Designing a minibinder against a cyanobacterial lysozyme inhibitor domain

A methionine stands out among the leucines of this target's greasy N-terminal helix. Beyond it lie two consecutive tryptophans and a set of more polar strands. The target is a C-type lysozyme inhibitor domain-containing protein from Cyanophyceae.

Target sequence: MSPLLLVLALMAQASPWWENYDTTESFLCPNRGRVLLERNDSQASLISGGYRSTYFREPSQLPGIRYRNQGRSLILKGDILTLEQLPSRIQCTRTERV

Starting binder, 82 residues in four helices: SWLAGLSPEQRRAARRLLRILREEARERGDGAKRRVARIVASAKRDPEVARRMRDHLRYIRENNDLSPEAIEIIELLIILLQ

In silico complex, binder last:
């Protein structure tokens, strides 16, 4: 295996921020419509209006699965996905794929 | 282009990495080049992504028994992602 391919493989195993999402979920957001959340245990991407934003898992004792990027947070708890960029907070409800 | 806006140190690292990528592409196609381009693009768009990528590369370097060539590639990527 070439040294380059080995480095890329090791990067993908431990930090699969762009190729190895294992969960895809759909949510309906007030005044924003449908968004798609792709995620794994380390990272998530929120896809809205043709744009992709990436967030990283944040360890927390608080309930829910949390991902953060700078001043923006995604908080997934049950059927509610909260999009938080204070003072703004939007709560989206899980929906089935059409 | 992922080369835009690079410091002189980063441009030197990028030139070296591009030579490595061209050799890999000649032998195995351009899949690795495309992956590296996506890594660089993601890091340039978001400083937190770049920092996490650099930290992960350091972890890989310190926790694996790597050839000198693999270590060089890691070091080039760390410079490029600063």
């Amino acid at each position: 295996m070439s040294p380059l391919l080995l480095v890329l493989a090791l990067m993908a195993q431990a930090s699969p921020w762009w190729e190895n999402y294992d969960t895809t979920e759909s949510f309906l957001c007030p005044n924003r419509g449908r968004v798609l959340l792709e995620r794994n245990d380390s990272q998530a991407s929120l896809i809205s209006g043709g744009y992709r934003s990436t967030y990283f898992r944040e360890p927390s004792q608080l309930p829910g699965i949390r991902y953060r990027n700078q001043g923006r947070s995604l908080i997934l708890k049950g059927d509610i996905l909260t999009l938080e960029q204070l003072p703004s907070r939007i709560q989206c409800t899980r929906t089935e794929r059409v | 282009s992922w080369l835009a806006g690079l410091s002189p140190e980063q441009r030197r690292a990028a030139r070296r990495l591009l030579r490595i990528l061209r050799e890999e592409a000649r032998e195995r196609g351009d899949g690795a080049k495309r992956r590296v381009a996506r890594i660089v693009a993601s890091a340039k768009r978001d400083p937190e992504v770049a920092r996490r990528m650099r930290d992960h590369l350091r972890y890989i370097r310190e926790n694996n028994d790597l050839s000198p060539e693999a270590i060089e590639i890691i070091e080039l990527l760390i410079i490029l992602l600063q």

All structures and outcomes here are computed, with each interface assessed from a prediction and none measured. Each round alters the template, the best design so far. Changes always name binder residues.

Round 1 makes M53W in helix 3 and A70W in helix 4. Met53 grazes target Trp17, and Ala70 grazes target Pro3 and Val7. The modelled interface deteriorates. No reliable pose emerges, perhaps because two indole rings demand too much room.

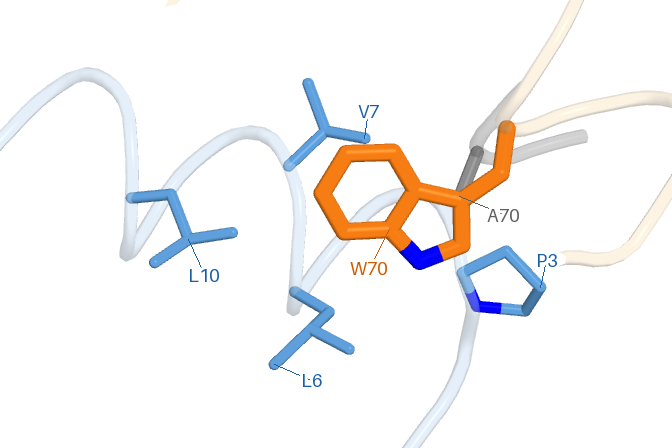
A70W near target Pro3, Leu6, Val7 and Leu10, with the old side chain gray, the new orange and the target blue. Only one of the repeated predictions is pictured each time, with dashes for its possible hydrogen bonds; the text goes by what most predictions agree on, which may be fewer bonds.

Round 2 makes I20V in helix 1, where isoleucine brushes target Leu4. The change is predicted to be harmless, and the template stays. Valine packs against Leu4, so either branched side chain seems to serve.

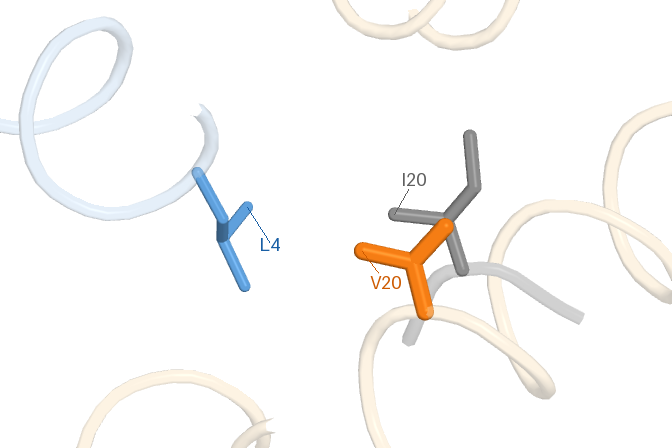
I20V beside target Leu4.

Round 3 combines E48R in helix 3 with I73P in helix 4. Glu48 has no lasting contact, while Ile73 covers target Pro3, Leu4 and Val7. This is a poorer predicted binder, with no dependable pose. Proline may disrupt the helix, though the charge reversal could also contribute.

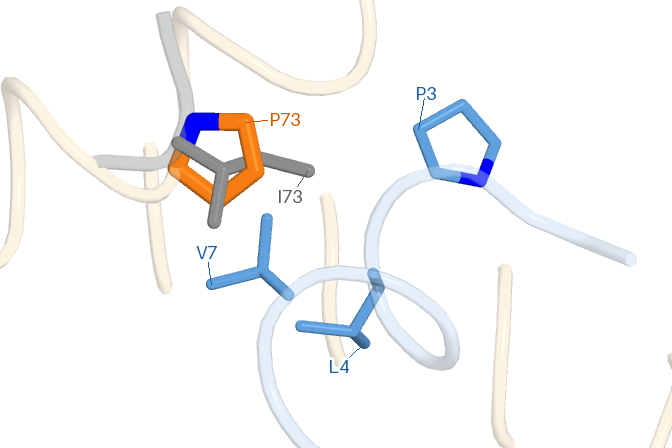
I73P overlaid near target Pro3, Leu4 and Val7.

Round 4 makes R35S in helix 2, with R52H and H56S in helix 3. Arg35 packs on target Leu8, hydrogen-bonds to its backbone and pairs with target Glu19. Arg52 skims target Ser42, Phe56 and Arg57, while His56 lies against target Met11, Ala14 and Ser15. The modelled interface improves, and this becomes the template. The serines contribute little contact, but His52 packs on Phe56. Binder Asp46 now bonds to target Thr54, and Glu48 to target Asn69 and Arg72. Shorter side chains may let the binder settle against the strands.

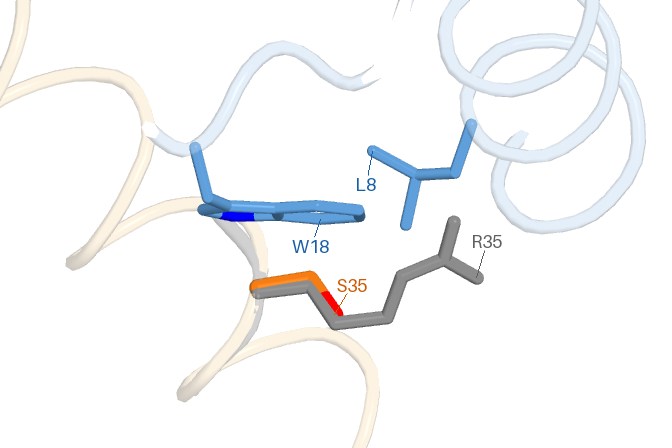
R35S overlaid near target Leu8 and Trp18.

Round 5 makes D46N in the loop before helix 3, E48D in that helix and L81A in helix 4. Asp46 bonds to target Thr54 but lies near the like-charged target Glu19. Glu48 holds Asn69 and Arg72, and Leu81 has no stable partner. The variant outperforms in silico and is carried forward. Asn46 bonds to both Glu19 and Thr54. Asp48 gives up the salt bridge, keeps Asn69, and packs on Thr54 while bonding to its backbone. Ala81 remains without contact. Relieved repulsion and a closer fit are both plausible explanations.

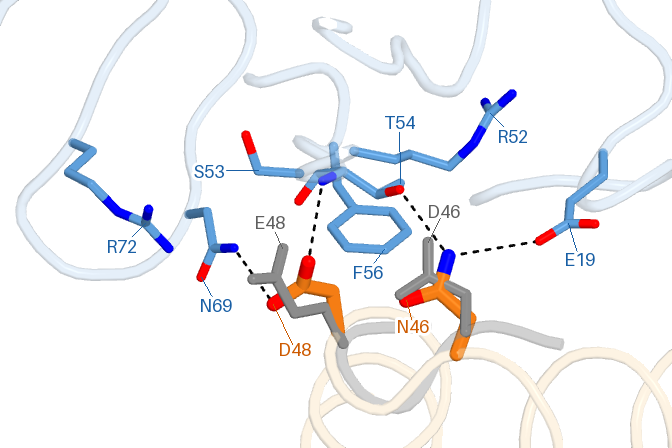
E48D and D46N near target Glu19, Thr54, Asn69 and Arg72.

Round 6 tests H52R alone, replacing the ring that rests on target Phe56. The change is predicted to be very harmful. Arginine lies against target Trp17 instead, and binder residues 46 and 48 lose Thr54. The compact histidine apparently helps keep this polar patch aligned.

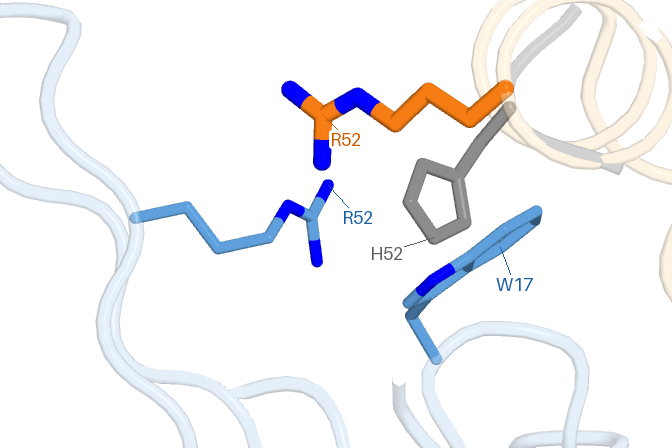
H52R overlaid near target Trp17 and Arg52.

Round 7 makes N46S, H52V and, in helix 4, E69F. Asn46 bonds to target Glu19 and Thr54, His52 meets Phe56, and Glu69 leans on Pro3. The design underperforms badly in silico and finds no convincing pose. Disturbing three contacts together leaves the cause uncertain.

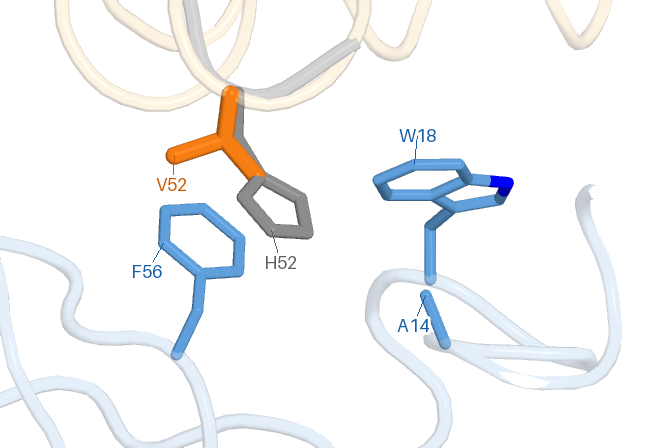
H52V overlaid near target Ala14, Trp18 and Phe56.

Round 8 pairs L57F in helix 3 with L77I in helix 4. Leu57 packs on target Met11, and Leu77 lightly touches Val7 and Met11. The modelled interface fares about the same, so the template stands. Phe57 keeps Met11, suggesting room for a ring. Ile77 loses touch and binder Ile73 leaves Val7, which new packing on the target tryptophans may offset.

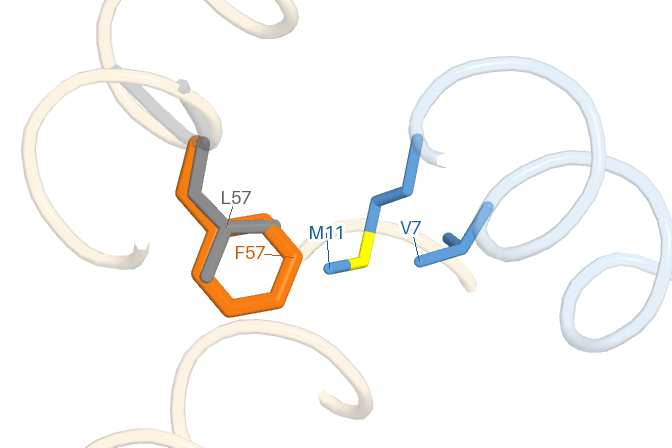
L57F beside target Val7 and Met11.

Round 9 combines S42R in helix 2 with H52R. Binder Ser42 just reaches target Glu19, and His52 sits on Phe56. The result is a poorer predicted binder. Both arginines pack on target Trp17, and Arg42 bonds to its backbone, but the Thr54 contacts vanish again. The gains probably cannot repay that loss.

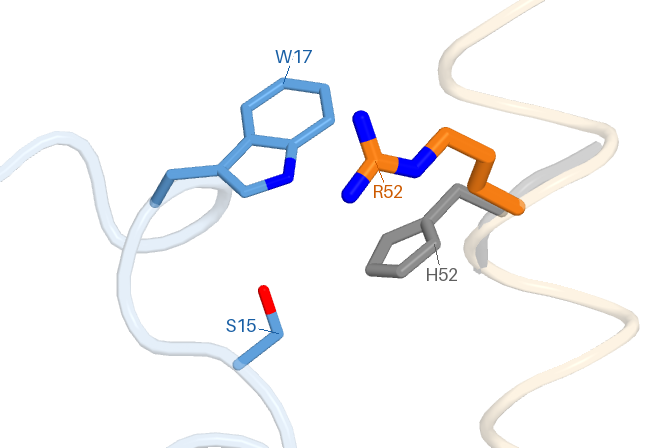
H52R overlaid near target Ser15 and Trp17.

Round 10 makes E24W in helix 1, with D48E and V49Y in helix 3. Glu24 bonds to target Ser2 and packs on Leu4, Asp48 holds Thr54 and Asn69, and Val49 brushes Glu19 and Phe56. The modelled interface deteriorates sharply, leaving no trustworthy pose. All three side chains grow, so crowding is a reasonable guess.

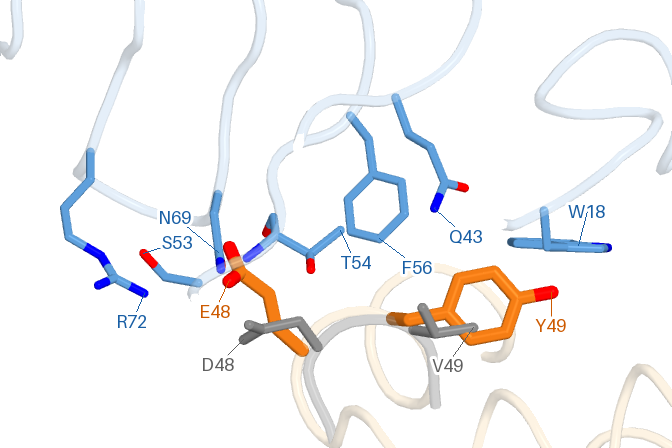
V49Y and D48E overlaid near target Thr54, Phe56 and Asn69.

Round 11 makes M53L, A70G and, in the loop before helix 4, L66I. Met53 packs on target Met11, Ala70 grazes Pro3 and Val7, and Leu66 grazes Leu6 and Leu10. The set is predicted to be neutral and is not kept. Leu53 shifts to target Trp17 while the other two stay peripheral, apparently an even trade.

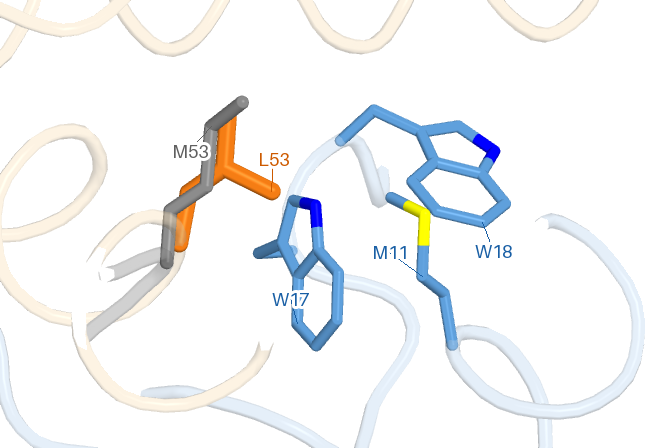
M53L near target Met11, Trp17 and Trp18.

Round 12 makes R19E in helix 1 and I39F in helix 2. Arg19 has no regular partner, while Ile39 packs on target Met11 and Trp18. This better predicted binder becomes the template. Phe39 packs on target Trp17, binder Ser56 reaches Met11, and the new glutamate makes no steady contact. Aromatic packing is an attractive explanation, although neither change is tested alone.

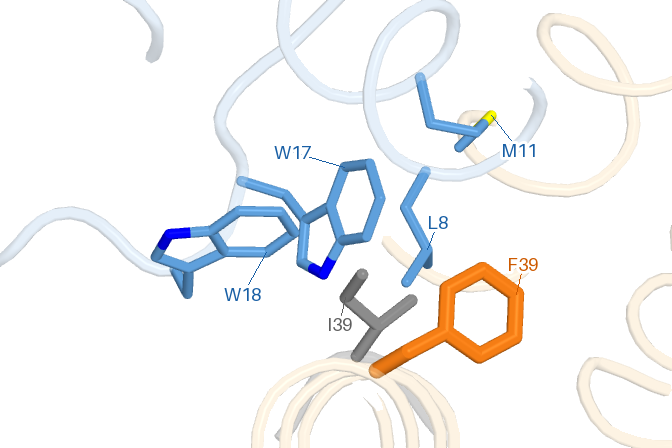
I39F among target Leu8, Met11, Trp17 and Trp18.

Round 13 makes E24K, F39S and D48N. Glu24 contacts target Ser2, Leu4 and Leu5, Phe39 meets Trp17, and Asp48 holds Thr54 and Asn69. Together they are predicted to be severely harmful. No credible pose remains, perhaps because a ring and two carboxylates disappear at once.

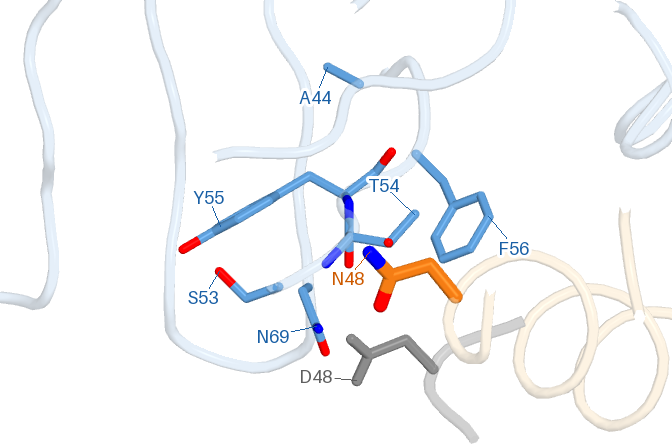
D48N overlaid near target Thr54, Phe56 and Asn69.

Round 14 tests N46D, at a loop residue now bonded only to target Thr54. The change is predicted to be helpful and joins the template. Aspartate keeps the same bond, so contacts do not explain the gain. Its charge may suit nearby target Arg52, and the preference here may depend on the surrounding design.

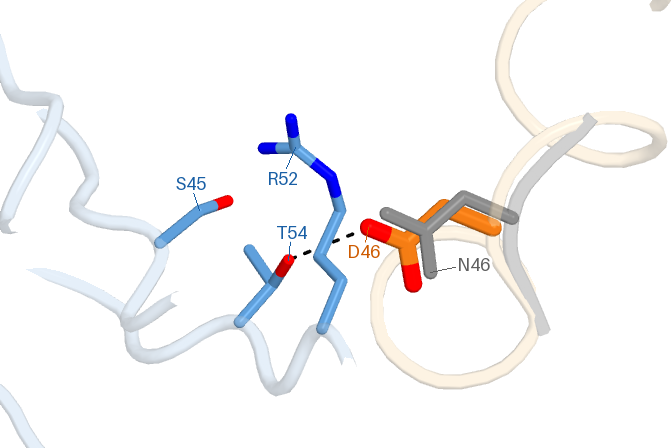
N46D near target Ser45, Arg52 and Thr54.

Round 15 makes L21Q and E24D in helix 1, plus S35Y. Leu21 packs on target Leu4, Glu24 spans Ser2, Leu4 and Leu5, and the backbone of Ser35 bonds to Trp17. The variant is a much poorer predicted binder. Gln21 still meets Leu4, but Asp24 only packs on Ser2, and Tyr35 trades the backbone bond for packing on Leu8 and Trp18. Lost hydrogen bonds and a more polar cover for Leu4 may both matter.

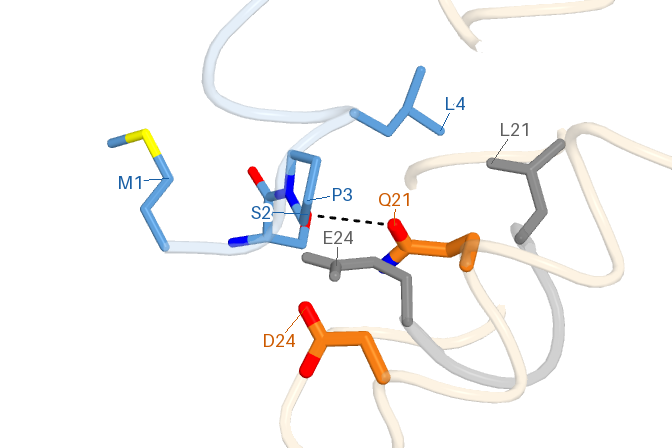
E24D and L21Q overlaid near target Ser2, Pro3 and Leu4.

Round 16 makes D46G, D48N and E69Y. Both aspartates bond to target Thr54, Asp48 also bonds to Asn69, and Glu69 rests on Pro3. In silico the design underperforms heavily, without a reliable pose. Weakening the polar patch is a likely cause, though the tyrosine may share the blame.

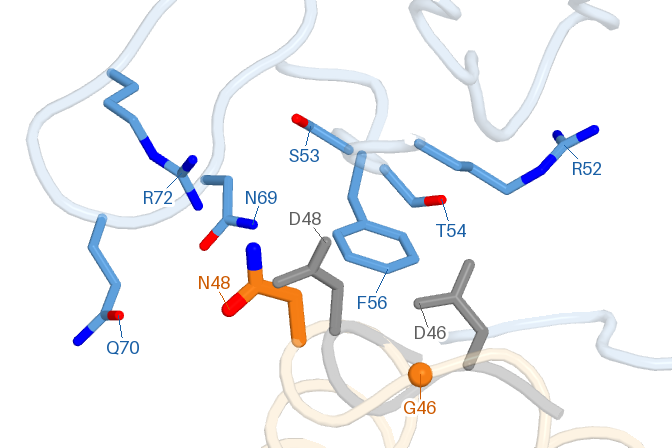
D48N and D46G overlaid near target Arg52, Thr54, Asn69 and Arg72.

Round 17 tests A32D in helix 2, where a methyl group packs on target Leu4. The modelled interface deteriorates greatly. Aspartate still touches Leu4, but binder Glu24 no longer does, and a new bond from His52 to target Ser15 fails to compensate. Pressing a charge against leucine probably costs water contacts that nothing replaces.

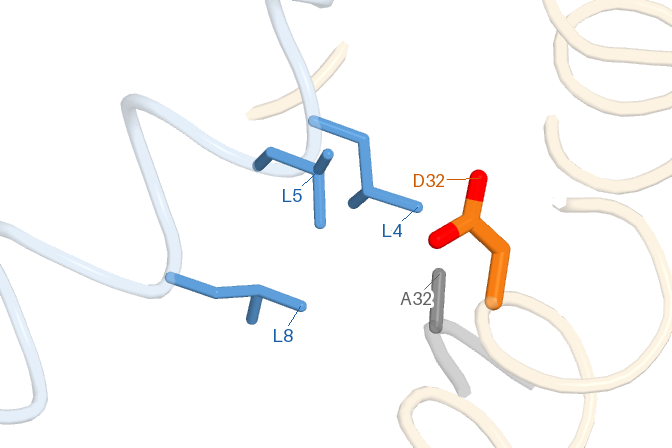
A32D beside target Leu4, Leu5 and Leu8.

Round 18 makes V36A and R38M in helix 2, plus H52Y. Val36 skims target Leu8, Arg38 skims both tryptophans, and His52 packs on Phe56. The combination is predicted to be strongly harmful, and its pose is uncertain. Tyrosine may be too large here, but its effect is not isolated.

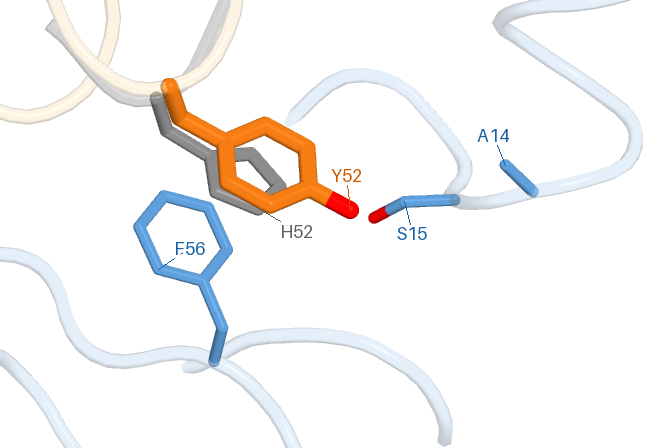
H52Y near target Ala14, Ser15 and Phe56.

Round 19 makes I73V, trimming the residue that covers target Pro3, Leu4 and Val7. The modelled interface is essentially as good, and the template is retained. Valine keeps Leu4 and Val7 while binder Ala70 takes up Pro3, which may cover the loss.

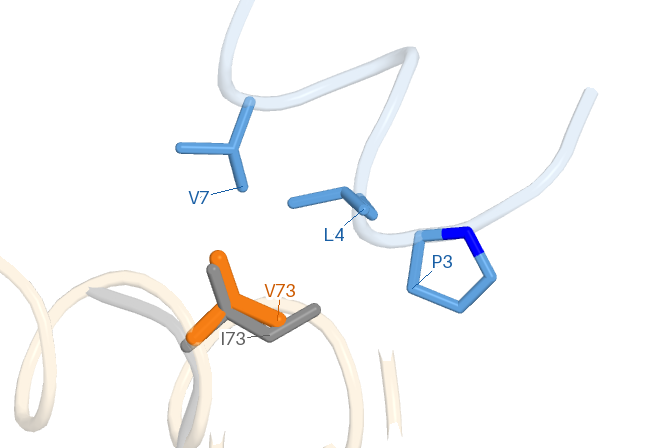
I73V against target Pro3, Leu4 and Val7.

The best design comes from round 14 and is a far better predicted binder than the start, with a confidently modelled interface. It carries R19E, R35S, I39F, E48D, R52H, H56S and L81A, with position 46 back at aspartate.

Final sequence: SWLAGLSPEQRRAARRLLEILREEARERGDGAKRSVARFVASAKRDPDVARHMRDSLRYIRENNDLSPEAIEIIELLIILAQ

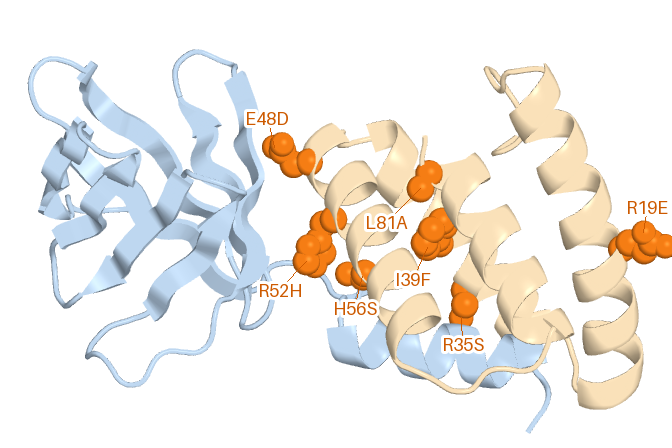
The final complex, target pale blue and binder pale orange, with side chains that differ from the start as orange spheres.

Along the target's helix, the predictions favor a nonpolar cover. Binder Leu21, Ala32, Ile73 and Ile74 meet Pro3, Leu4 and Val7, while Met53, Leu57 and Ile60 surround Met11. Binder Glu24 adds a bond to Ser2, and Phe39 bridges Met11 and Trp17 near the small Ser35. At the strands, they favor short acidic side chains at binder positions 46 and 48 for Thr54 and Asn69, with Val49 and His52 against Phe56.

Conservative nonpolar changes at 20, 57 and 73 appear tolerated. The predictions argue most clearly against aspartate at 32 and arginine at 52. More tentatively, they discourage proline in helix 4, several bulky additions at once, and stripping the carboxylates that face the strands.